# Minibinder variants against a phage head-tail adaptor

The target was a phage head-tail adaptor from Bacilli.

Target sequence: MIFDRYVTFHDKSNRKYDPKQHKYVGDDTKVVKLRANVTDLGTEKSVQLFGDYKHRALVIRLTKEPPEKWSYLTLDGDSKKYVLNTMRTPLKYYTLIVGESDG

Starting binder sequence: DREERRKELLENLEEIREYLSEKHYKIFKLALEGNNLEEIKKEIKPESSLKKFYKYLERVYKRLIKVVLKFMDKFEKYIFLIIAFEDFLYENQ

Predicted structure:
């Protein structure tokens, strides 16, 4: 198993509501960057979990514990955001199932 | 914490046991209990080479996927059995 990717965890909690814009504003915090193994969940399993096939879902394996609080993650500096569906540590690796997010 | 996760996976395996052959069930149980490829081969197919046994386990893995997919309303619960066995296969290549 090869841990050749970088996962960056981000937190939106530092944003503040702007009543003039009717939205939250401010910069996201980069919490931590970890080495990971990343595989595609696959179309059949993705449809089972998310109910559609258009949102890419990934299985992310970590040797180190992910941060306790985070909003989304990105891969290898790419801007695409992934949000947690579920997490377990089955036997050896901290394992995240994440889905692509539009936000 | 890891022991709690192992217990949870073993409980999930018991819940789907009736949909598995006795041989496949025993393979998954031994893997979840921490046995390595050689130990499992010795118990299940002692006459097989490690290479042939690994290819057999790849077919067993595909069967597990088919079984878990039948549980649409509980798929999120059982997908980690698939992932645990996938991790076992990757580490024993």
């Amino acid at each position: 198993m090869i841990f050749d990717r970088y996962v960056t965890f981000h937190d939106k909690s530092n944003r503040k509501y702007d009543p003039k814009q009717h939205k939250y504003v401010g910069d996201d915090t980069k919490v931590v960057k970890l080495r990971a193994n990343v595989t595609d969940l696959g179309t059949e399993k993705s449809v089972q979990l998310f109910g559609d096939y258009k949102h890419r879902a990934l299985v992310i394996r970590l040797t180190k514990e992910p941060p306790e609080k985070w909003s989304y993650l990105t891969l290898d500096g790419d801007s695409k955001k992934y949000v947690l569906n579920t997490m377990r540590t089955p036997l050896k690796y901290y394992t995240l199932i994440v889905g692509e997010s539009d936000g | 914490d890891r022991e709690e996760r192992r217990k949870e996976l073993l409980e999930n395996l018991e819940e789907i046991r009736e949909y598995l052959s006795e041989k496949h069930y025993k393979i998954f149980k031994l893997a979840l209990e921490g046995n390595n490829l050689e130990e499992i081969k010795k118990e299940i197919k002692p006459e097989s080479s490690l290479k042939k046994f690994y290819k057999y386990l790849e077919r067993v893995y595909k069967r597990l996927i088919k079984v878990v997919l039948k549980f649409m309303d509980k798929f999120e619960k059982y997908i980690f059995l698939i992932i645990a066995f996938e991790d076992f296969l990757y580490e024993n290549q």

All structures and outcomes here were computed, and none was measured in an experiment.

## L to F at position 32 and M to S at position 72

Next to the starting design, this variant was predicted to bind better, and it became the incumbent. Binder position 32, in helix 2, only grazed target L91 with either side chain. The binder's loop residue M72 had rested against target Q48, which serine hardly reached, but neighbouring F71 gained a backbone hydrogen bond to that glutamine. The loop may have settled more comfortably, though neither edit could be credited alone.

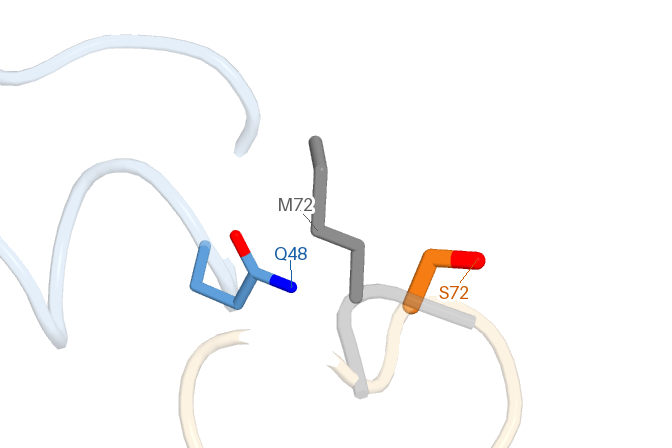
M to S at binder position 72 beside target Q48, with the old side chain gray, the new one orange and target residues blue. Here and below, any dashes link polar atoms that lie close in one sampled model; the description keeps to bonds found in a majority of the models.

## K to Q at position 70 and F to T at position 75

With these edits, recognition of the target was expected to deteriorate. Binder position 70, in helix 4, had no stable contact before or after. In helix 5, binder F75 had covered target K45, Q48 and L49. Threonine hydrogen-bonded to Q48 but lost K45, making the missing ring the likelier cause.

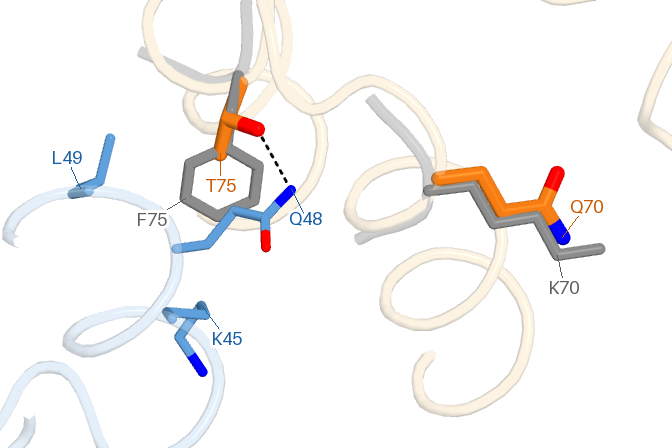
F to T at binder position 75 and K to Q at position 70, with target K45, Q48 and L49.

## F to W at position 75

Predicted affinity declined from the incumbent's. Tryptophan still lay against target Q48 and L49 and added a hydrogen bond to the Q48 backbone. However, it gave up target K45, and binder F71 lost its hydrogen bond, suggesting that the larger ring fitted this patch less well.

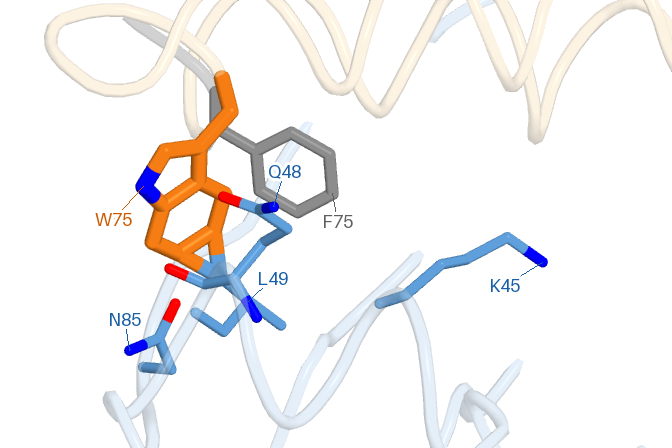
F to W at binder position 75, with target K45, Q48, L49 and N85.

## I to W at position 79 and I to T at position 83

These edits left the binder far weaker in the prediction. Both isoleucines sat in helix 5, where I79 contacted target K45 and I97, and I83 contacted target V59, T95 and I97. The variant could not be placed reliably on the target. Crowding by tryptophan, lost hydrophobic surface with threonine, or both could have been responsible.

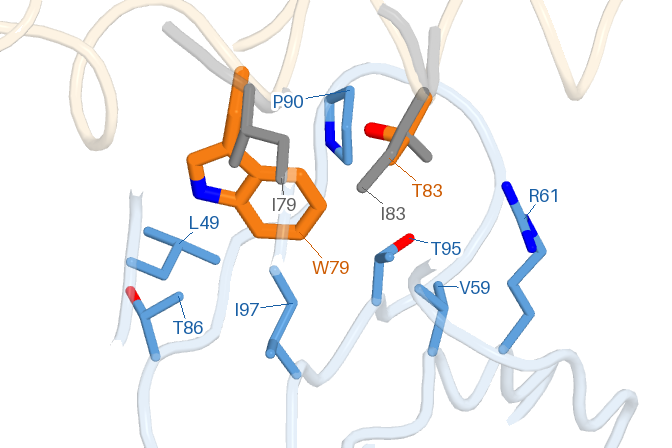
I to W at binder position 79 and I to T at position 83, with target residues including V59, T95 and I97.

## F to L at position 80

According to the prediction, leucine made the binder no better or worse at holding the target. Binder F80, in helix 5, had spanned target T86, M87, R88, P90, T95 and I97, of which leucine kept only R88 and P90. A new backbone hydrogen bond from binder E76 to target R88 may have helped compensate. The incumbent kept phenylalanine.

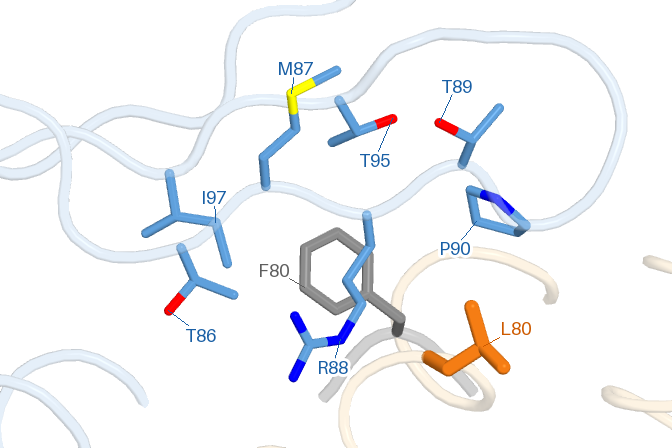
F to L at binder position 80, with target T86 through P90, T95 and I97.

## F to Y at position 71

Next to the incumbent, the tyrosine variant was modelled to bind about equally well, and it was not kept. The binder's loop residue F71 had hydrogen-bonded through its backbone to target Q48, whereas tyrosine only brushed that residue. That bond therefore seemed dispensable.

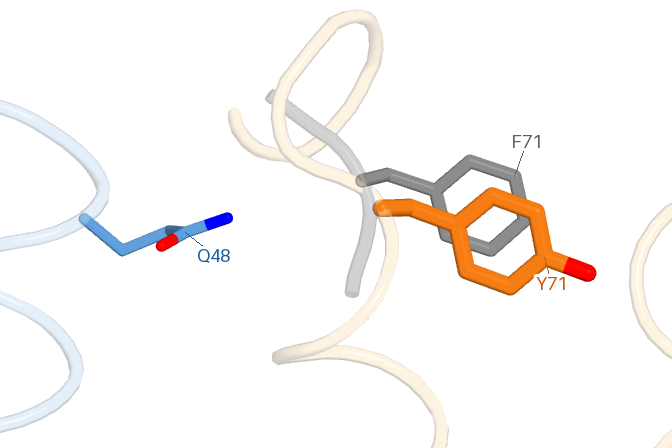
F to Y at binder position 71, with target Q48.

## L to Q at position 69 and I to V at position 79

Once this pair was introduced, computed recognition deteriorated. Binder L69, in helix 4, had leaned on target E44, K45 and Q48, and glutamine retained only the Q48 contacts. Valine, one carbon shorter than binder I79, merely skimmed target L41, K45 and I97. Both edits thinned the packing, so either could have contributed.

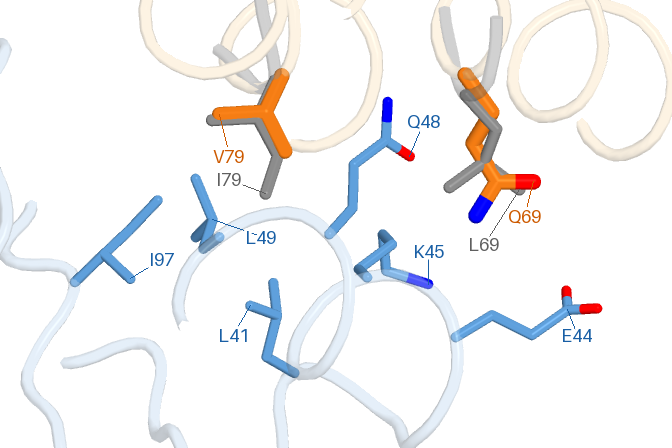
L to Q at binder position 69 and I to V at position 79, with target residues including E44, K45, Q48 and I97.

## R to N at position 5 and E to Y at position 91

Modelled affinity fell below the incumbent's. In helix 1, binder R5 had rested on target T89, which the shorter asparagine scarcely reached. In helix 5, binder E91 had formed a salt bridge with target K92 and a hydrogen bond to target Y93. Tyrosine hydrogen-bonded to K92 but could not pair with its charge, one plausible cost.

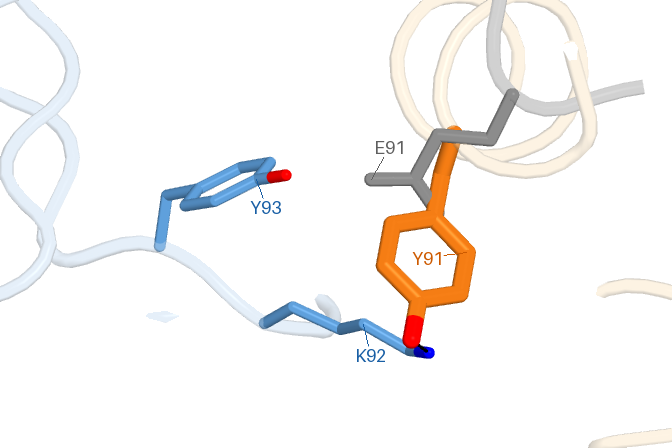
E to Y at binder position 91, with target K92 and Y93.

## K to A at position 77 and I to S at position 83

These helix 5 edits left a much weaker predicted binder, with no dependable bound arrangement. Binder K77 had only grazed target R88, while binder I83 had sat against target V59, T95 and I97. Putting a small polar serine on that largely nonpolar patch was probably the greater problem, although the edits were not separated.

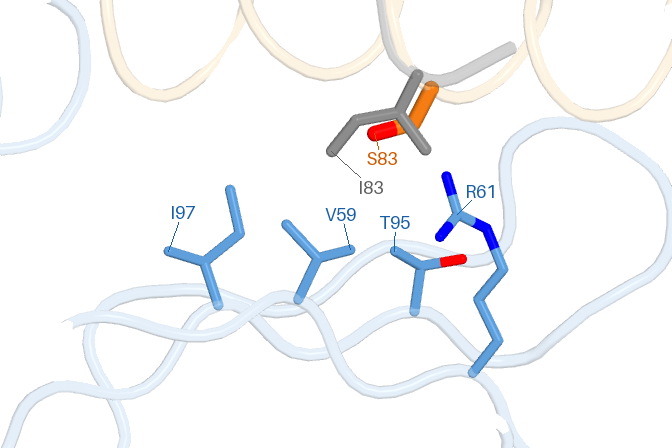
I to S at binder position 83, with target V59, R61, T95 and I97.

## F to W at position 80

According to the prediction, tryptophan made the binder far better at holding the target, and it joined F32 and S72 in the incumbent. Binder W80 contacted target M87, R88, P90, T95 and I97, which were phenylalanine's partners apart from T86. The broader indole ring may have filled this site more snugly, but the contacts alone did not explain so large a gain.

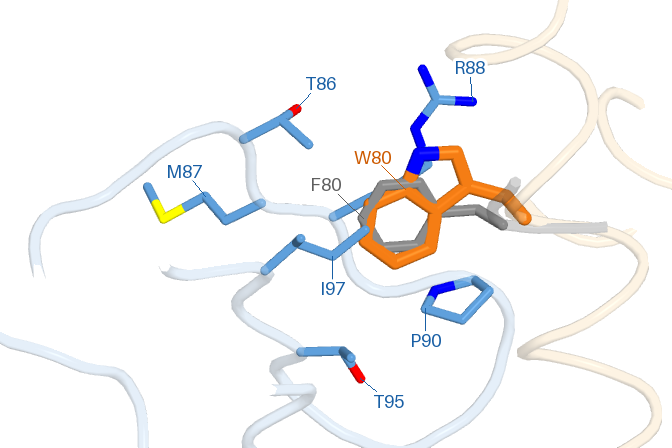
F to W at binder position 80, with target T86, M87, R88, P90, T95 and I97.

## L to Y at position 69

Next to the new incumbent, this variant was predicted to bind worse. Like binder L69, tyrosine lay against target E44 and K45, but the backbone hydrogen bond to target Q48 disappeared. Binder L9 also lost contact with target L91. The bulkier ring may have shifted the binder without gaining a partner.

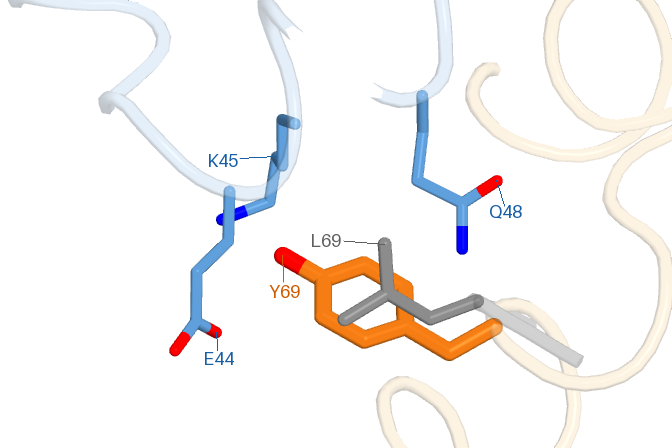
L to Y at binder position 69, with target E44, K45 and Q48.

## F to N at position 75

With asparagine here, recognition was expected to deteriorate sharply. The contacts of binder F75 with target K45, Q48 and L49 dwindled to a glancing touch on Q48. A short amide presumably could not cover the target's leucine and the hydrocarbon stem of its lysine as the ring had.

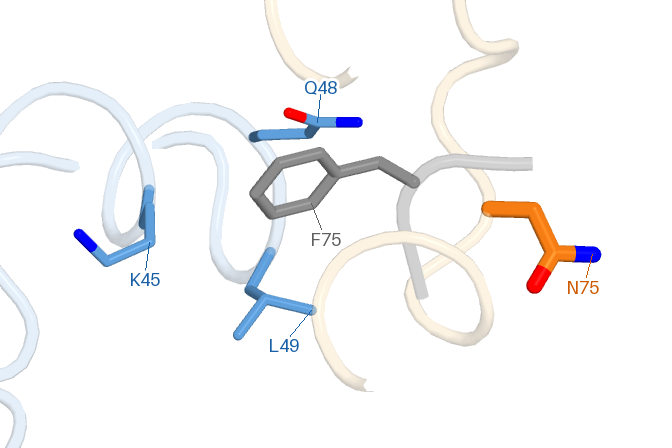
F to N at binder position 75, with target K45, Q48 and L49.

## F to L at position 75

Computed affinity declined from the incumbent's. Leucine preserved the packing against target Q48 and L49, which may explain why it cost less than asparagine. Like every other replacement for binder F75, though, it lost target K45. Hydrophobic character was apparently not enough without the phenyl ring's shape.

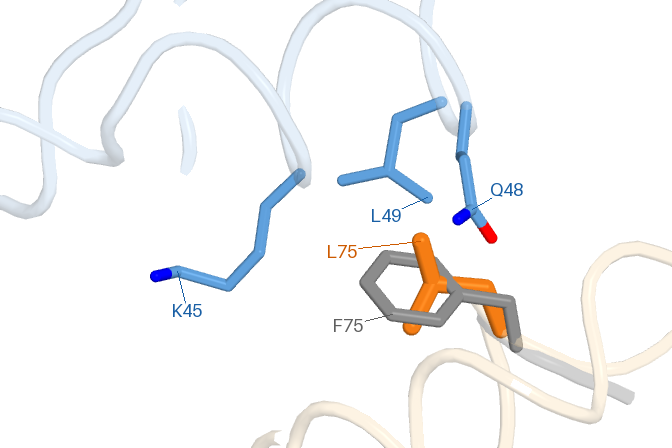
F to L at binder position 75, with target K45, Q48 and L49.

## F to W at position 32 and D to F at position 87

This pair left the binder far weaker as modelled. Binder position 32 lost its faint contact with target L91. In helix 5, binder D87 had formed a salt bridge with target R61, and phenylalanine instead lay against target M1, K92 and Y93. Binder E91 also let go of target Y93. The lost polar interactions probably outweighed the new packing, though the tryptophan may have shared the blame.

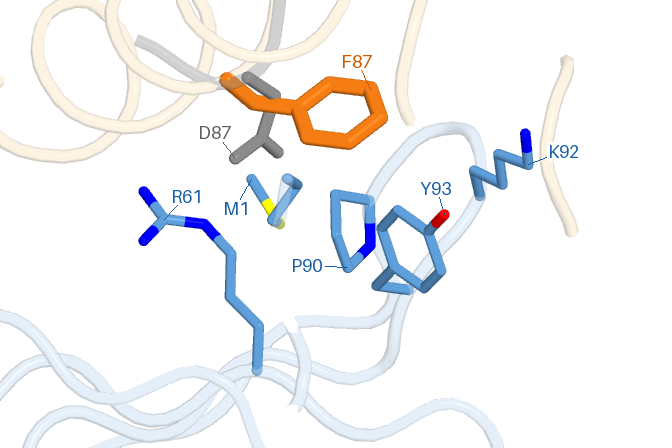
D to F at binder position 87, with target M1, R61, P90, K92 and Y93.

## I to D at position 83

According to the prediction, aspartate made the binder far worse at holding the target, and no trustworthy complex emerged. Binder I83 had nestled against target I97, where burying a carboxylate would likely be costly. This single edit supported the suspicion that polarity at position 83 had also hurt the earlier threonine and serine variants.

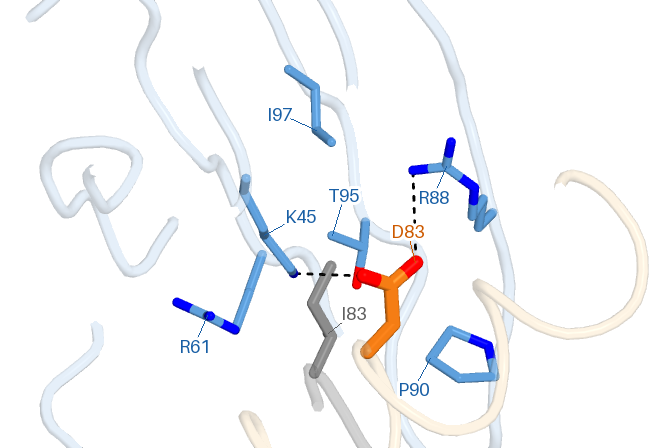
I to D at binder position 83, with target residues including R61, T95 and I97.

## L to M at position 9 and E to D at position 86

Next to the incumbent, this variant was computed to bind worse. Binder L9, in helix 1, had pressed against target L91, whereas methionine only brushed target P90. Binder position 86, in helix 5, kept its salt bridge with target R61. That pointed toward the lost leucine contact, without ruling out a cost from the shorter acid.

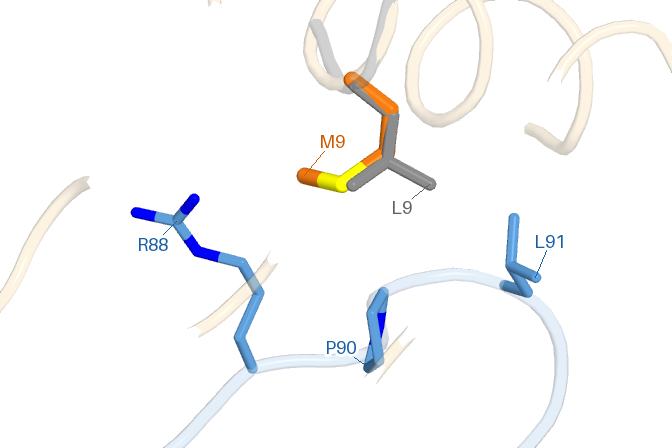
L to M at binder position 9, with target R88, P90 and L91.

## E to D at position 91

With aspartate here, predicted recognition improved, and the edit was carried forward. Binder D91 preserved glutamate's salt bridge with target K92 and its contacts with target Y93, and added a hydrogen bond to the backbone of target M1. Binder R6 also picked up target L91. The shorter side chain seemed to position the same charge more favorably.

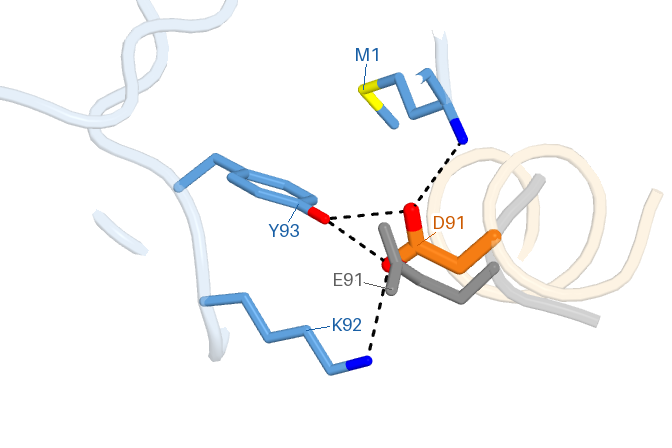
E to D at binder position 91, with target M1, K92 and Y93.

## E to W at position 86 and D to W at position 91

Predicted affinity dropped far below the incumbent's. Binder W86 only skimmed target M1, T39 and R61, losing the salt bridge to that arginine. Binder W91 rested on target K92 but lost the charge pairing and the hydrogen bonds to target M1 and Y93. Bulky neutral rings apparently could not stand in for this pair of acids.

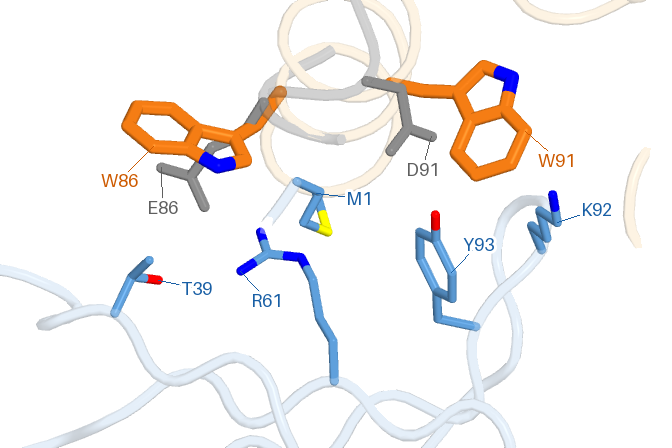
D to W at binder position 91 and E to W at position 86, with target M1, T39, R61, K92 and Y93.

## The final design and what the predictions favored

The best design combined L to F at position 32, M to S at position 72, F to W at position 80 and E to D at position 91. It was predicted to bind far better than the start, with a confidently modelled interface.

Final binder sequence: DREERRKELLENLEEIREYLSEKHYKIFKLAFEGNNLEEIKKEIKPESSLKKFYKYLERVYKRLIKVVLKFSDKFEKYIWLIIAFEDFLYDNQ

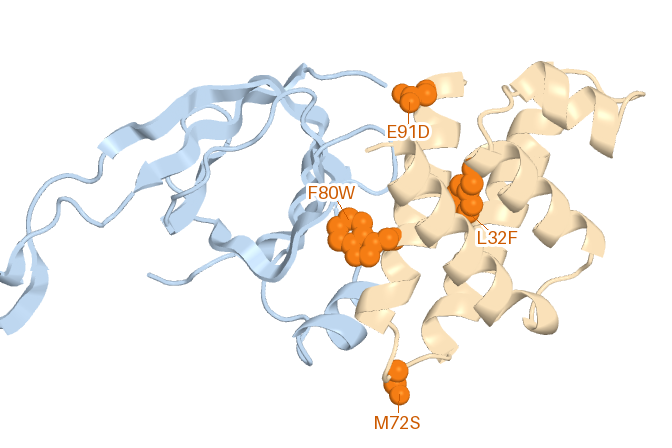
The whole final complex, with the target pale blue, the binder pale orange and side chains that differ from the start as orange spheres.

The predictions favored a hydrophobic face on binder helix 5. Tryptophan did best at position 80, against target M87, R88, P90, T95 and I97. Phenylalanine did best at position 75, across target K45, Q48 and L49. Isoleucines at binder positions 79 and 83 covered target I97. On the flanks, binder L69 met target E44 and Q48, and binder L9 met target L91, although the evidence for positions 9 and 79 came only from paired edits.

Toward the end of that helix, the predictions favored acids: binder E86 and D87 facing target R61, and aspartate over glutamate at binder position 91, beside target M1, K92 and Y93. They argued against polar side chains at binder position 83, every replacement tried for binder F75 or L69, and variants that traded those salt bridges for aromatic bulk.